Mutations in an antibody Fv against a SprT-like domain-containing protein

Target, a SprT-like domain-containing protein: MSQILDKRFLRKLYDCYITLPPFCGWRMPPARKVTFEITDADDHYGLFIPYPMRIQITTQNDSFYLLCDTLLHEMVHLYLFYNGHTDYNQHGEKFKKLSAEVCDTLLLSHEHFG

Starting Fv, each chain numbered sequentially: VH: QVQLVQSGAEVKKPGSSVKVSCKASGGTSDFYLFSWVRQAPGQGLEWMGWIVLGNGATNYAQKFQGRVIITADESSNTAYMELNSLKSEDTAVYYCAKRDDEVVITEDDEDVIIEVIWGQGTMVTVSS VL: DIVLTQTPLSLPVSLGDQASISCRSSQSYYDSNGPSWVHWYLQKPGQSPKLLIYKASNRASGVPDRFSGSGSGTDFTLKISRVEAEDLGVYFCSQDYMGIYITFGAGTKLELK

The predicted pose of the binder on its target:
Amino acid sequence: MSQILDKRFLRKLYDCYITLPPFCGWRMPPARKVTFEITDADDHYGLFIPYPMRIQITTQNDSFYLLCDTLLHEMVHLYLFYNGHTDYNQHGEKFKKLSAEVCDTLLLSHEHFG
Amino acid sequence: QVQLVQSGAEVKKPGSSVKVSCKASGGTSDFYLFSWVRQAPGQGLEWMGWIVLGNGATNYAQKFQGRVIITADESSNTAYMELNSLKSEDTAVYYCAKRDDEVVITEDDEDVIIEVIWGQGTMVTVSS
Amino acid sequence: DIVLTQTPLSLPVSLGDQASISCRSSQSYYDSNGPSWVHWYLQKPGQSPKLLIYKASNRASGVPDRFSGSGSGTDFTLKISRVEAEDLGVYFCSQDYMGIYITFGAGTKLELK
């Protein structure tokens, strides 16, 4: 599982997810505008950074399921930022609504998504 | 070749406002950053804030929060910086800078290429 | 806020000298294996700044190979292997940690003895 955590693999996952519902119906940035970073932080699983648009995934993501959940979580923040929502970095009403749509569509656990 | 052209020098009285424009010519990207940076005479560079063309997102340095308003007209690739309640300490050259970041993918690596182009600067003088 | 401390503030040189400029960050927000979002600019007299080095060690387009950058964590260095007249001016380091705020060092004036 630790061999899966690779920024090129994250980019391929992103490219795949933006072609699938719900993201294919959302205005998402092309992968070329997003930087993927792997960090050793021990106090969070992922982080979205607004400009340049960066998705950081930590080494605490030690399973494929957890990795995918973390990436999808940060993609909701990315969507909100890319589309000009000022609360992009919060887990507010918009984030929760979009996250529920992701979880319903991709058959993910709402409780564990974050 | 991308160039940034700023509006001309201004002389202002304390308590008034100034609005500086910065137009990008030859722009090819629909998602990039304009920063506003000032330099008082004989002093260093001081970041004021940025706007992202493409989504309108802004961030301001804490020192200028509440006094600076950064806007953009995406159809003309022009950013604006308005500074209110001017003081003599606001006398400076005001620069805009365009930043564009691009991921380059090779067989062996992924890298981020950063391009930054600066405008010519706009002198704003605040005196009574 | 992150404070960038440059040393020295003034660096008198003769043409052909090696030059070294230090930039120290008040905090390290850069993980050990991630890129360092620290950049270097040169402002020649009467001109706008120009990007020299991005992400600690990458030369911007058109920058001669006598310029090099290095560092990680809190300590960053710009080196010029052989100073030429066109290299004179003020050098600034900057950072854009978290993509939210940009800060600059106070500058280092590279000038003739």

All structures and changes in binding described here were computed from predicted interfaces, not measured.

1. The first round combined heavy Ser29 to Tyr, Phe31 to Gly and Arg99 to Lys with light Trp37 to Glu. The predicted effect was strongly negative. Heavy Phe31 had rested against target Tyr51, Met53, Phe81 and Tyr82, heavy Arg99 against target Tyr51, and light Trp37 against target Pro52 and Arg54. Removing both aromatic side chains was plausibly costly, but the mutant could not be placed reliably, and no single cause could be assigned.

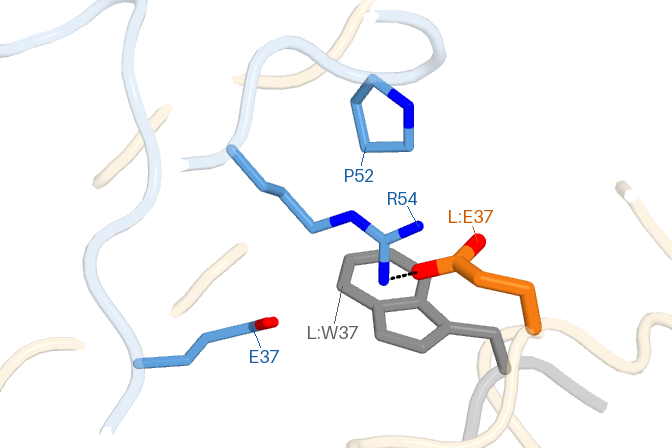
Light Trp37 to Glu beside target Glu37, Pro52 and Arg54, with the old side chain gray, the new one orange and target residues blue. Each close-up shows one of several predicted models, with close polar atoms joined by dashes; the text goes by what most predictions agree on, which may be fewer bonds.

2. Light Ile100 to Tyr, in CDR-L3, gave a design expected to be a stronger binder. Isoleucine had made no consistent contact, whereas tyrosine lay against target Pro50 and Tyr88. Its longer, flat side chain probably suited these ring-bearing partners. This design became the current lead.

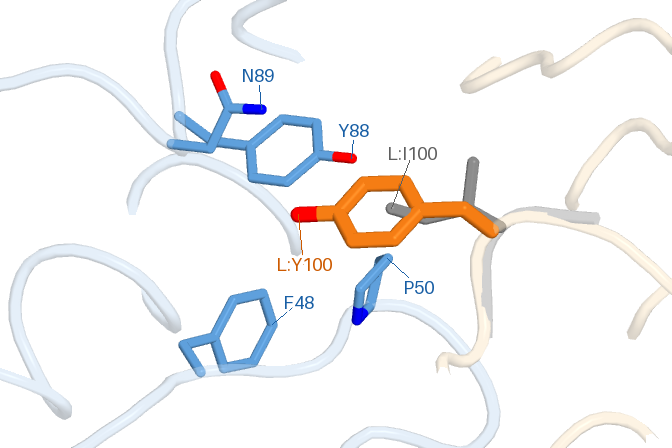
Light Ile100 to Tyr with target Phe48, Pro50, Tyr88 and Asn89.

3. Heavy Asp108 to Glu accompanied light Pro35 to Leu, Trp37 to Phe and Tyr100 to Ile. A much weaker binder was expected. Light Phe37 still met target Arg54 but lacked tryptophan's contact with target Pro52 and its hydrogen bond to target Glu37, which needs a donor that phenylalanine cannot supply. The tyrosine contacts from round 2 vanished, as did CDR-L3 backbone bonds to target Arg54.

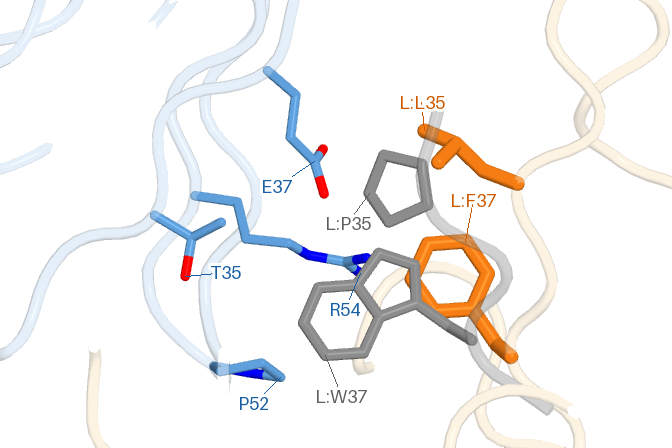
Light Trp37 to Phe and Pro35 to Leu near target Thr35, Glu37, Pro52 and Arg54.

4. Heavy Phe31 to Ala and Glu110 to Phe were tested with light Ser32 to Phe and Gly99 to Asp. The predicted effect was sharply negative. The Fv adopted a different pose, giving up heavy Phe31's hydrophobic contacts and heavy Glu110's salt bridge to target Arg11. Heavy Phe110 instead met target Phe48, His77, Tyr88 and Asn89, and light Asp99 paired with target Lys33, apparently without compensating.

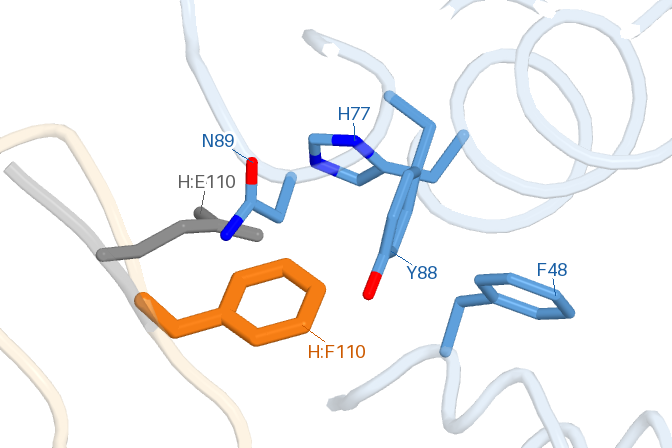
Heavy Glu110 to Phe with target Phe48, His77, Tyr88 and Asn89, the old binder overlaid on the new pose.

5. For light Asn33 to Asp, in CDR-L1, the predicted effect was negative. Neither residue engaged the target consistently, so the contacts offered no explanation.

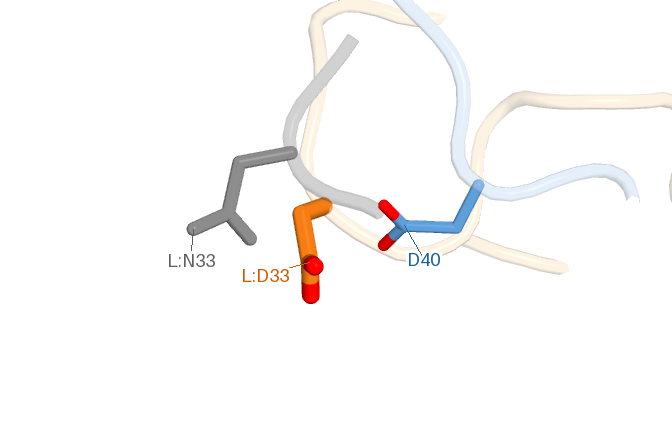
Light Asn33 to Asp with target Asp40.

6. Heavy Ala57 to Val, in CDR-H2, had a positive predicted effect. Valine kept alanine's contact with target Phe81 and extended to target Gly84, which heavy Asn55 now also touched. The branched side chain probably filled space left beside the glycine. The mutation joined the current lead.

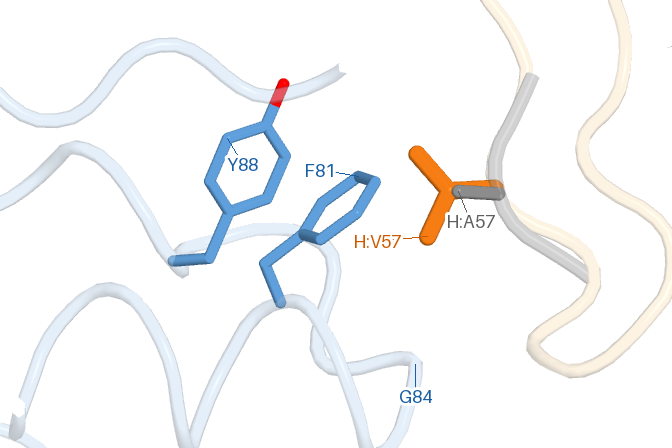
Heavy Ala57 to Val with target Phe81, Gly84 and Tyr88.

7. With light Asp31 to Leu, in CDR-L1, the predicted effect was neutral. Aspartate had only grazed target Thr39 and Asp40, while leucine settled against target Glu37 and Thr39. Heavy Glu102, however, lost its salt bridge to target Arg32, perhaps cancelling the benefit. The current lead stood.

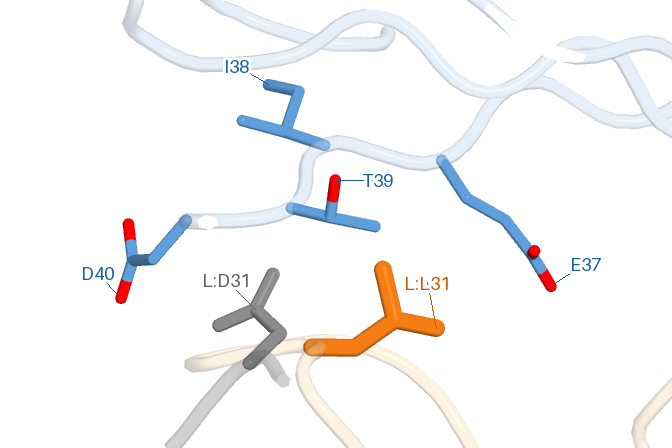
Light Asp31 to Leu along target Glu37, Ile38, Thr39 and Asp40.

8. Heavy Gly54 to Glu was combined with light Tyr30 to Met, Trp37 to Glu and Tyr100 to Leu. The result was expected to be a weaker binder. Light Glu37 formed a salt bridge with target Arg54 but also approached the like-charged target Glu37, and the contact with target Pro52 disappeared. Light Leu100 retained target Pro50 without tyrosine's hold on target Tyr88 and Asn89. Either aromatic loss could have contributed.

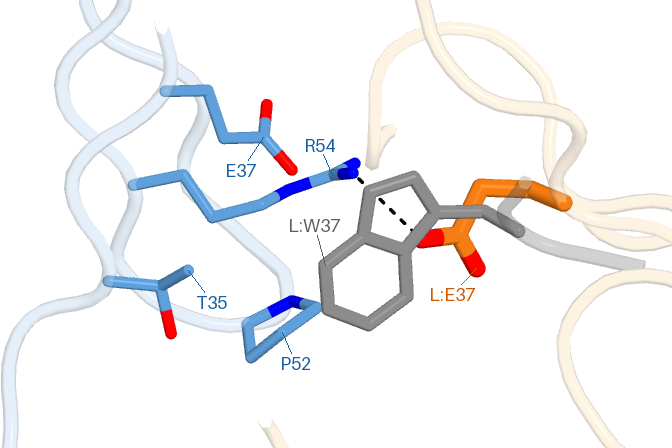
Light Trp37 to Glu among target Thr35, Glu37, Pro52 and Arg54.

9. Changing heavy Tyr32 to Arg, in CDR-H1, had a large negative predicted effect. Both side chains only brushed target Tyr51, though light Pro35 lost contact with target Glu37. Direct contacts did little to explain so large a decline.

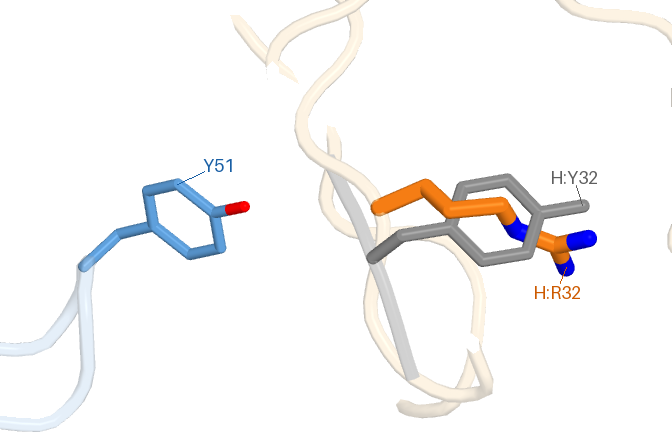
Heavy Tyr32 to Arg beside target Tyr51.

10. This round joined heavy Phe34 to Met and Val112 to Asp with light Asp31 to Leu and Asn33 to Asp. A stronger binder was expected. Heavy Asp112 replaced nonpolar contact with a hydrogen bond to target Thr35, whose hydroxyl suits a carboxylate. Light Leu31 leaned on target Asp40, and heavy Glu110 gained contacts with target Lys7 and Arg8. Heavy Met34 and light Asp33 made no lasting contact. Neither light mutation had helped alone, and none of the four could be credited individually. All entered the current lead.

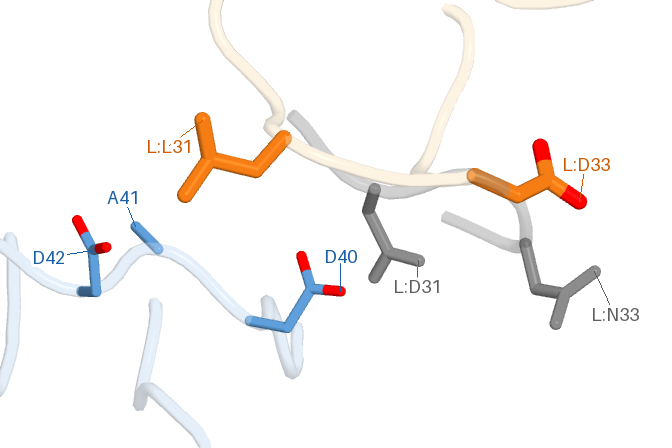
Light Asp31 to Leu and Asn33 to Asp near target Asp40, Ala41 and Asp42, the old binder overlaid on the new pose.

11. Heavy Tyr32 to Asn was expected to yield a weaker binder. The position still scarcely met target Tyr51, but neighboring heavy Phe31 lost that residue and heavy Glu102 lost its salt bridge to target Arg32, despite gains elsewhere. Together with round 9, this suggested that the tyrosine helped position the binding loops.

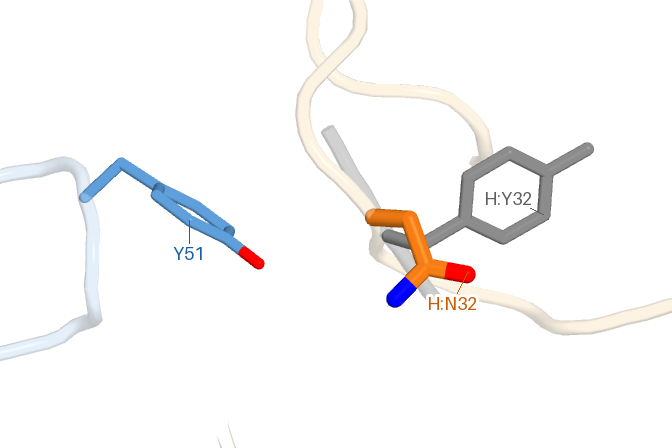
Heavy Tyr32 to Asn beside target Tyr51.

12. Heavy Asp108 to Glu, in CDR-H3, was tried alone and left predicted binding essentially unchanged. Aspartate had merely skimmed target Arg8, and glutamate found no regular partner. This conservative change was therefore an unlikely cause of the decline in round 3. It was not retained.

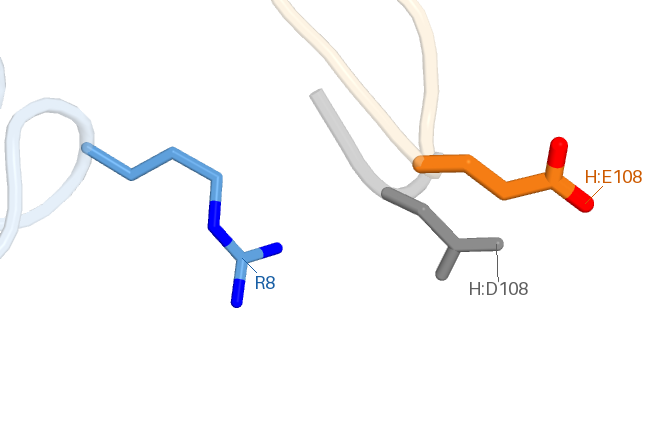
Heavy Asp108 to Glu near target Arg8.

13. The predicted effect of light Gly99 to Pro, in CDR-L3, was negative. Glycine had lightly touched target Ile49, Pro50, Tyr51 and Arg54. Proline pressed against target Ile49, but light Tyr30 lost target Thr39 and Gln56, and light Pro35 lost target Glu37. Glycine's small size or flexibility may have let the neighboring loop seat properly.

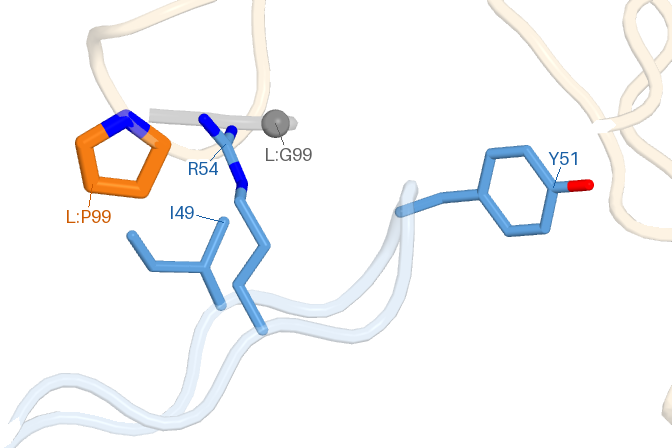
Light Gly99 to Pro with target Ile49, Tyr51 and Arg54.

14. Heavy Asn55 to Arg and Ile105 to Leu came with light Tyr30 to Leu and Gly99 to Met. The design was expected to be a far weaker binder. The pose shifted, and heavy Arg55 traded asparagine's hydrogen bond to the target Phe81 backbone for one to target Tyr82, while bringing positive charge near target Arg27. Light Leu30 could not reproduce tyrosine's hydrogen bond to target Gln56, and heavy Asp100 lost its salt bridge to target Lys33. The causes could not be separated.

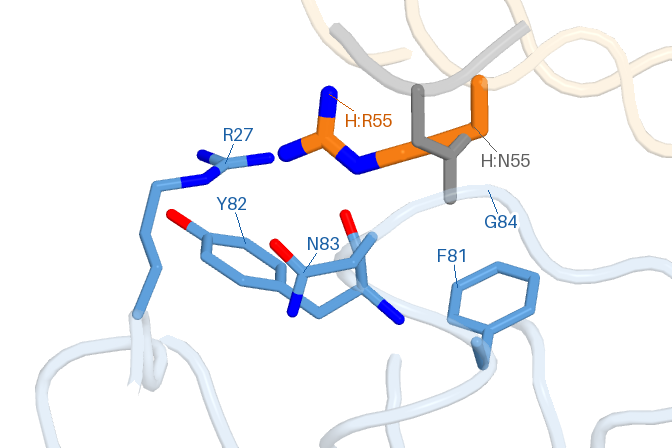
Heavy Asn55 to Arg with target Arg27, Phe81, Tyr82 and Gly84.

15. Heavy Ser29 to Phe and Glu110 to Gln were introduced with light Pro35 to Lys and Asp96 to Glu. Their predicted effect was strongly negative. Heavy Gln110 hydrogen-bonded to target Arg11 but gave up the salt bridge and the contacts with target Lys7 and Arg8. Light Lys35 left target Glu37 and approached the like-charged target Lys7. Both changes plausibly worsened the fit to this basic helix, though neither was isolated.

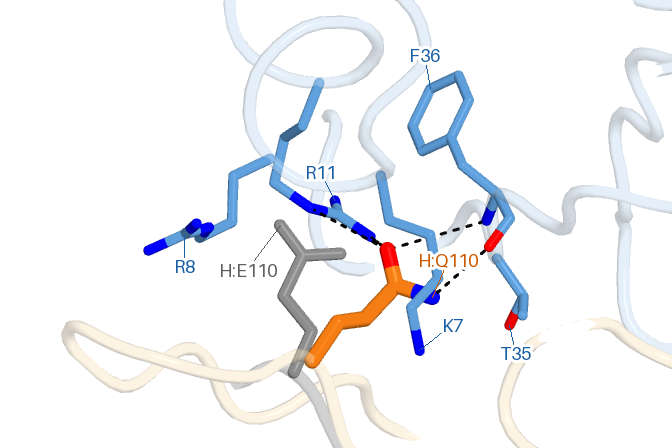
Heavy Glu110 to Gln with target Lys7, Arg8, Arg11 and Phe36.

The best design came from round 10 and was expected to be a much stronger binder than the start, with a confidently predicted interface. It carried heavy Phe34 to Met, Ala57 to Val and Val112 to Asp, and light Asp31 to Leu, Asn33 to Asp and Ile100 to Tyr.

Final Fv: VH: QVQLVQSGAEVKKPGSSVKVSCKASGGTSDFYLMSWVRQAPGQGLEWMGWIVLGNGVTNYAQKFQGRVIITADESSNTAYMELNSLKSEDTAVYYCAKRDDEVVITEDDEDDIIEVIWGQGTMVTVSS VL: DIVLTQTPLSLPVSLGDQASISCRSSQSYYLSDGPSWVHWYLQKPGQSPKLLIYKASNRASGVPDRFSGSGSGTDFTLKISRVEAEDLGVYFCSQDYMGYYITFGAGTKLELK

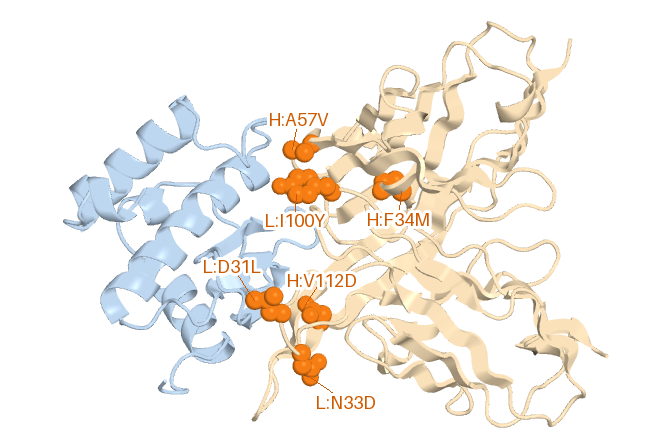
The final complex, with the target pale blue, the binder pale orange and side chains that differ from the start as orange spheres.

For this target, the predictions favored aromatic and nonpolar cover over the Pro50 to Arg54 segment and around Phe81 and Tyr88. Single mutations supported tyrosine at light 100, for target Pro50 and Tyr88, and valine at heavy 57, for target Phe81 and Gly84. Heavy Phe31 and light Trp37 appeared central, although they were replaced only in combinations.

The basic target residues Lys7, Arg11, Arg32 and Lys33 were matched by acidic side chains at heavy 109, 110, 102 and 100, respectively. Hydrogen bonds ran from heavy Asn55 to the target Phe81 backbone, heavy Asp112 to target Thr35, and light Tyr30 to target Gln56.

The predictions also favored keeping heavy Tyr32 and light Gly99, despite their slight contact. They argued against stripping interface aromatics, neutralizing heavy Glu110, or placing like charges near target Lys7, Arg27 or Glu37, though that evidence came from combined mutations.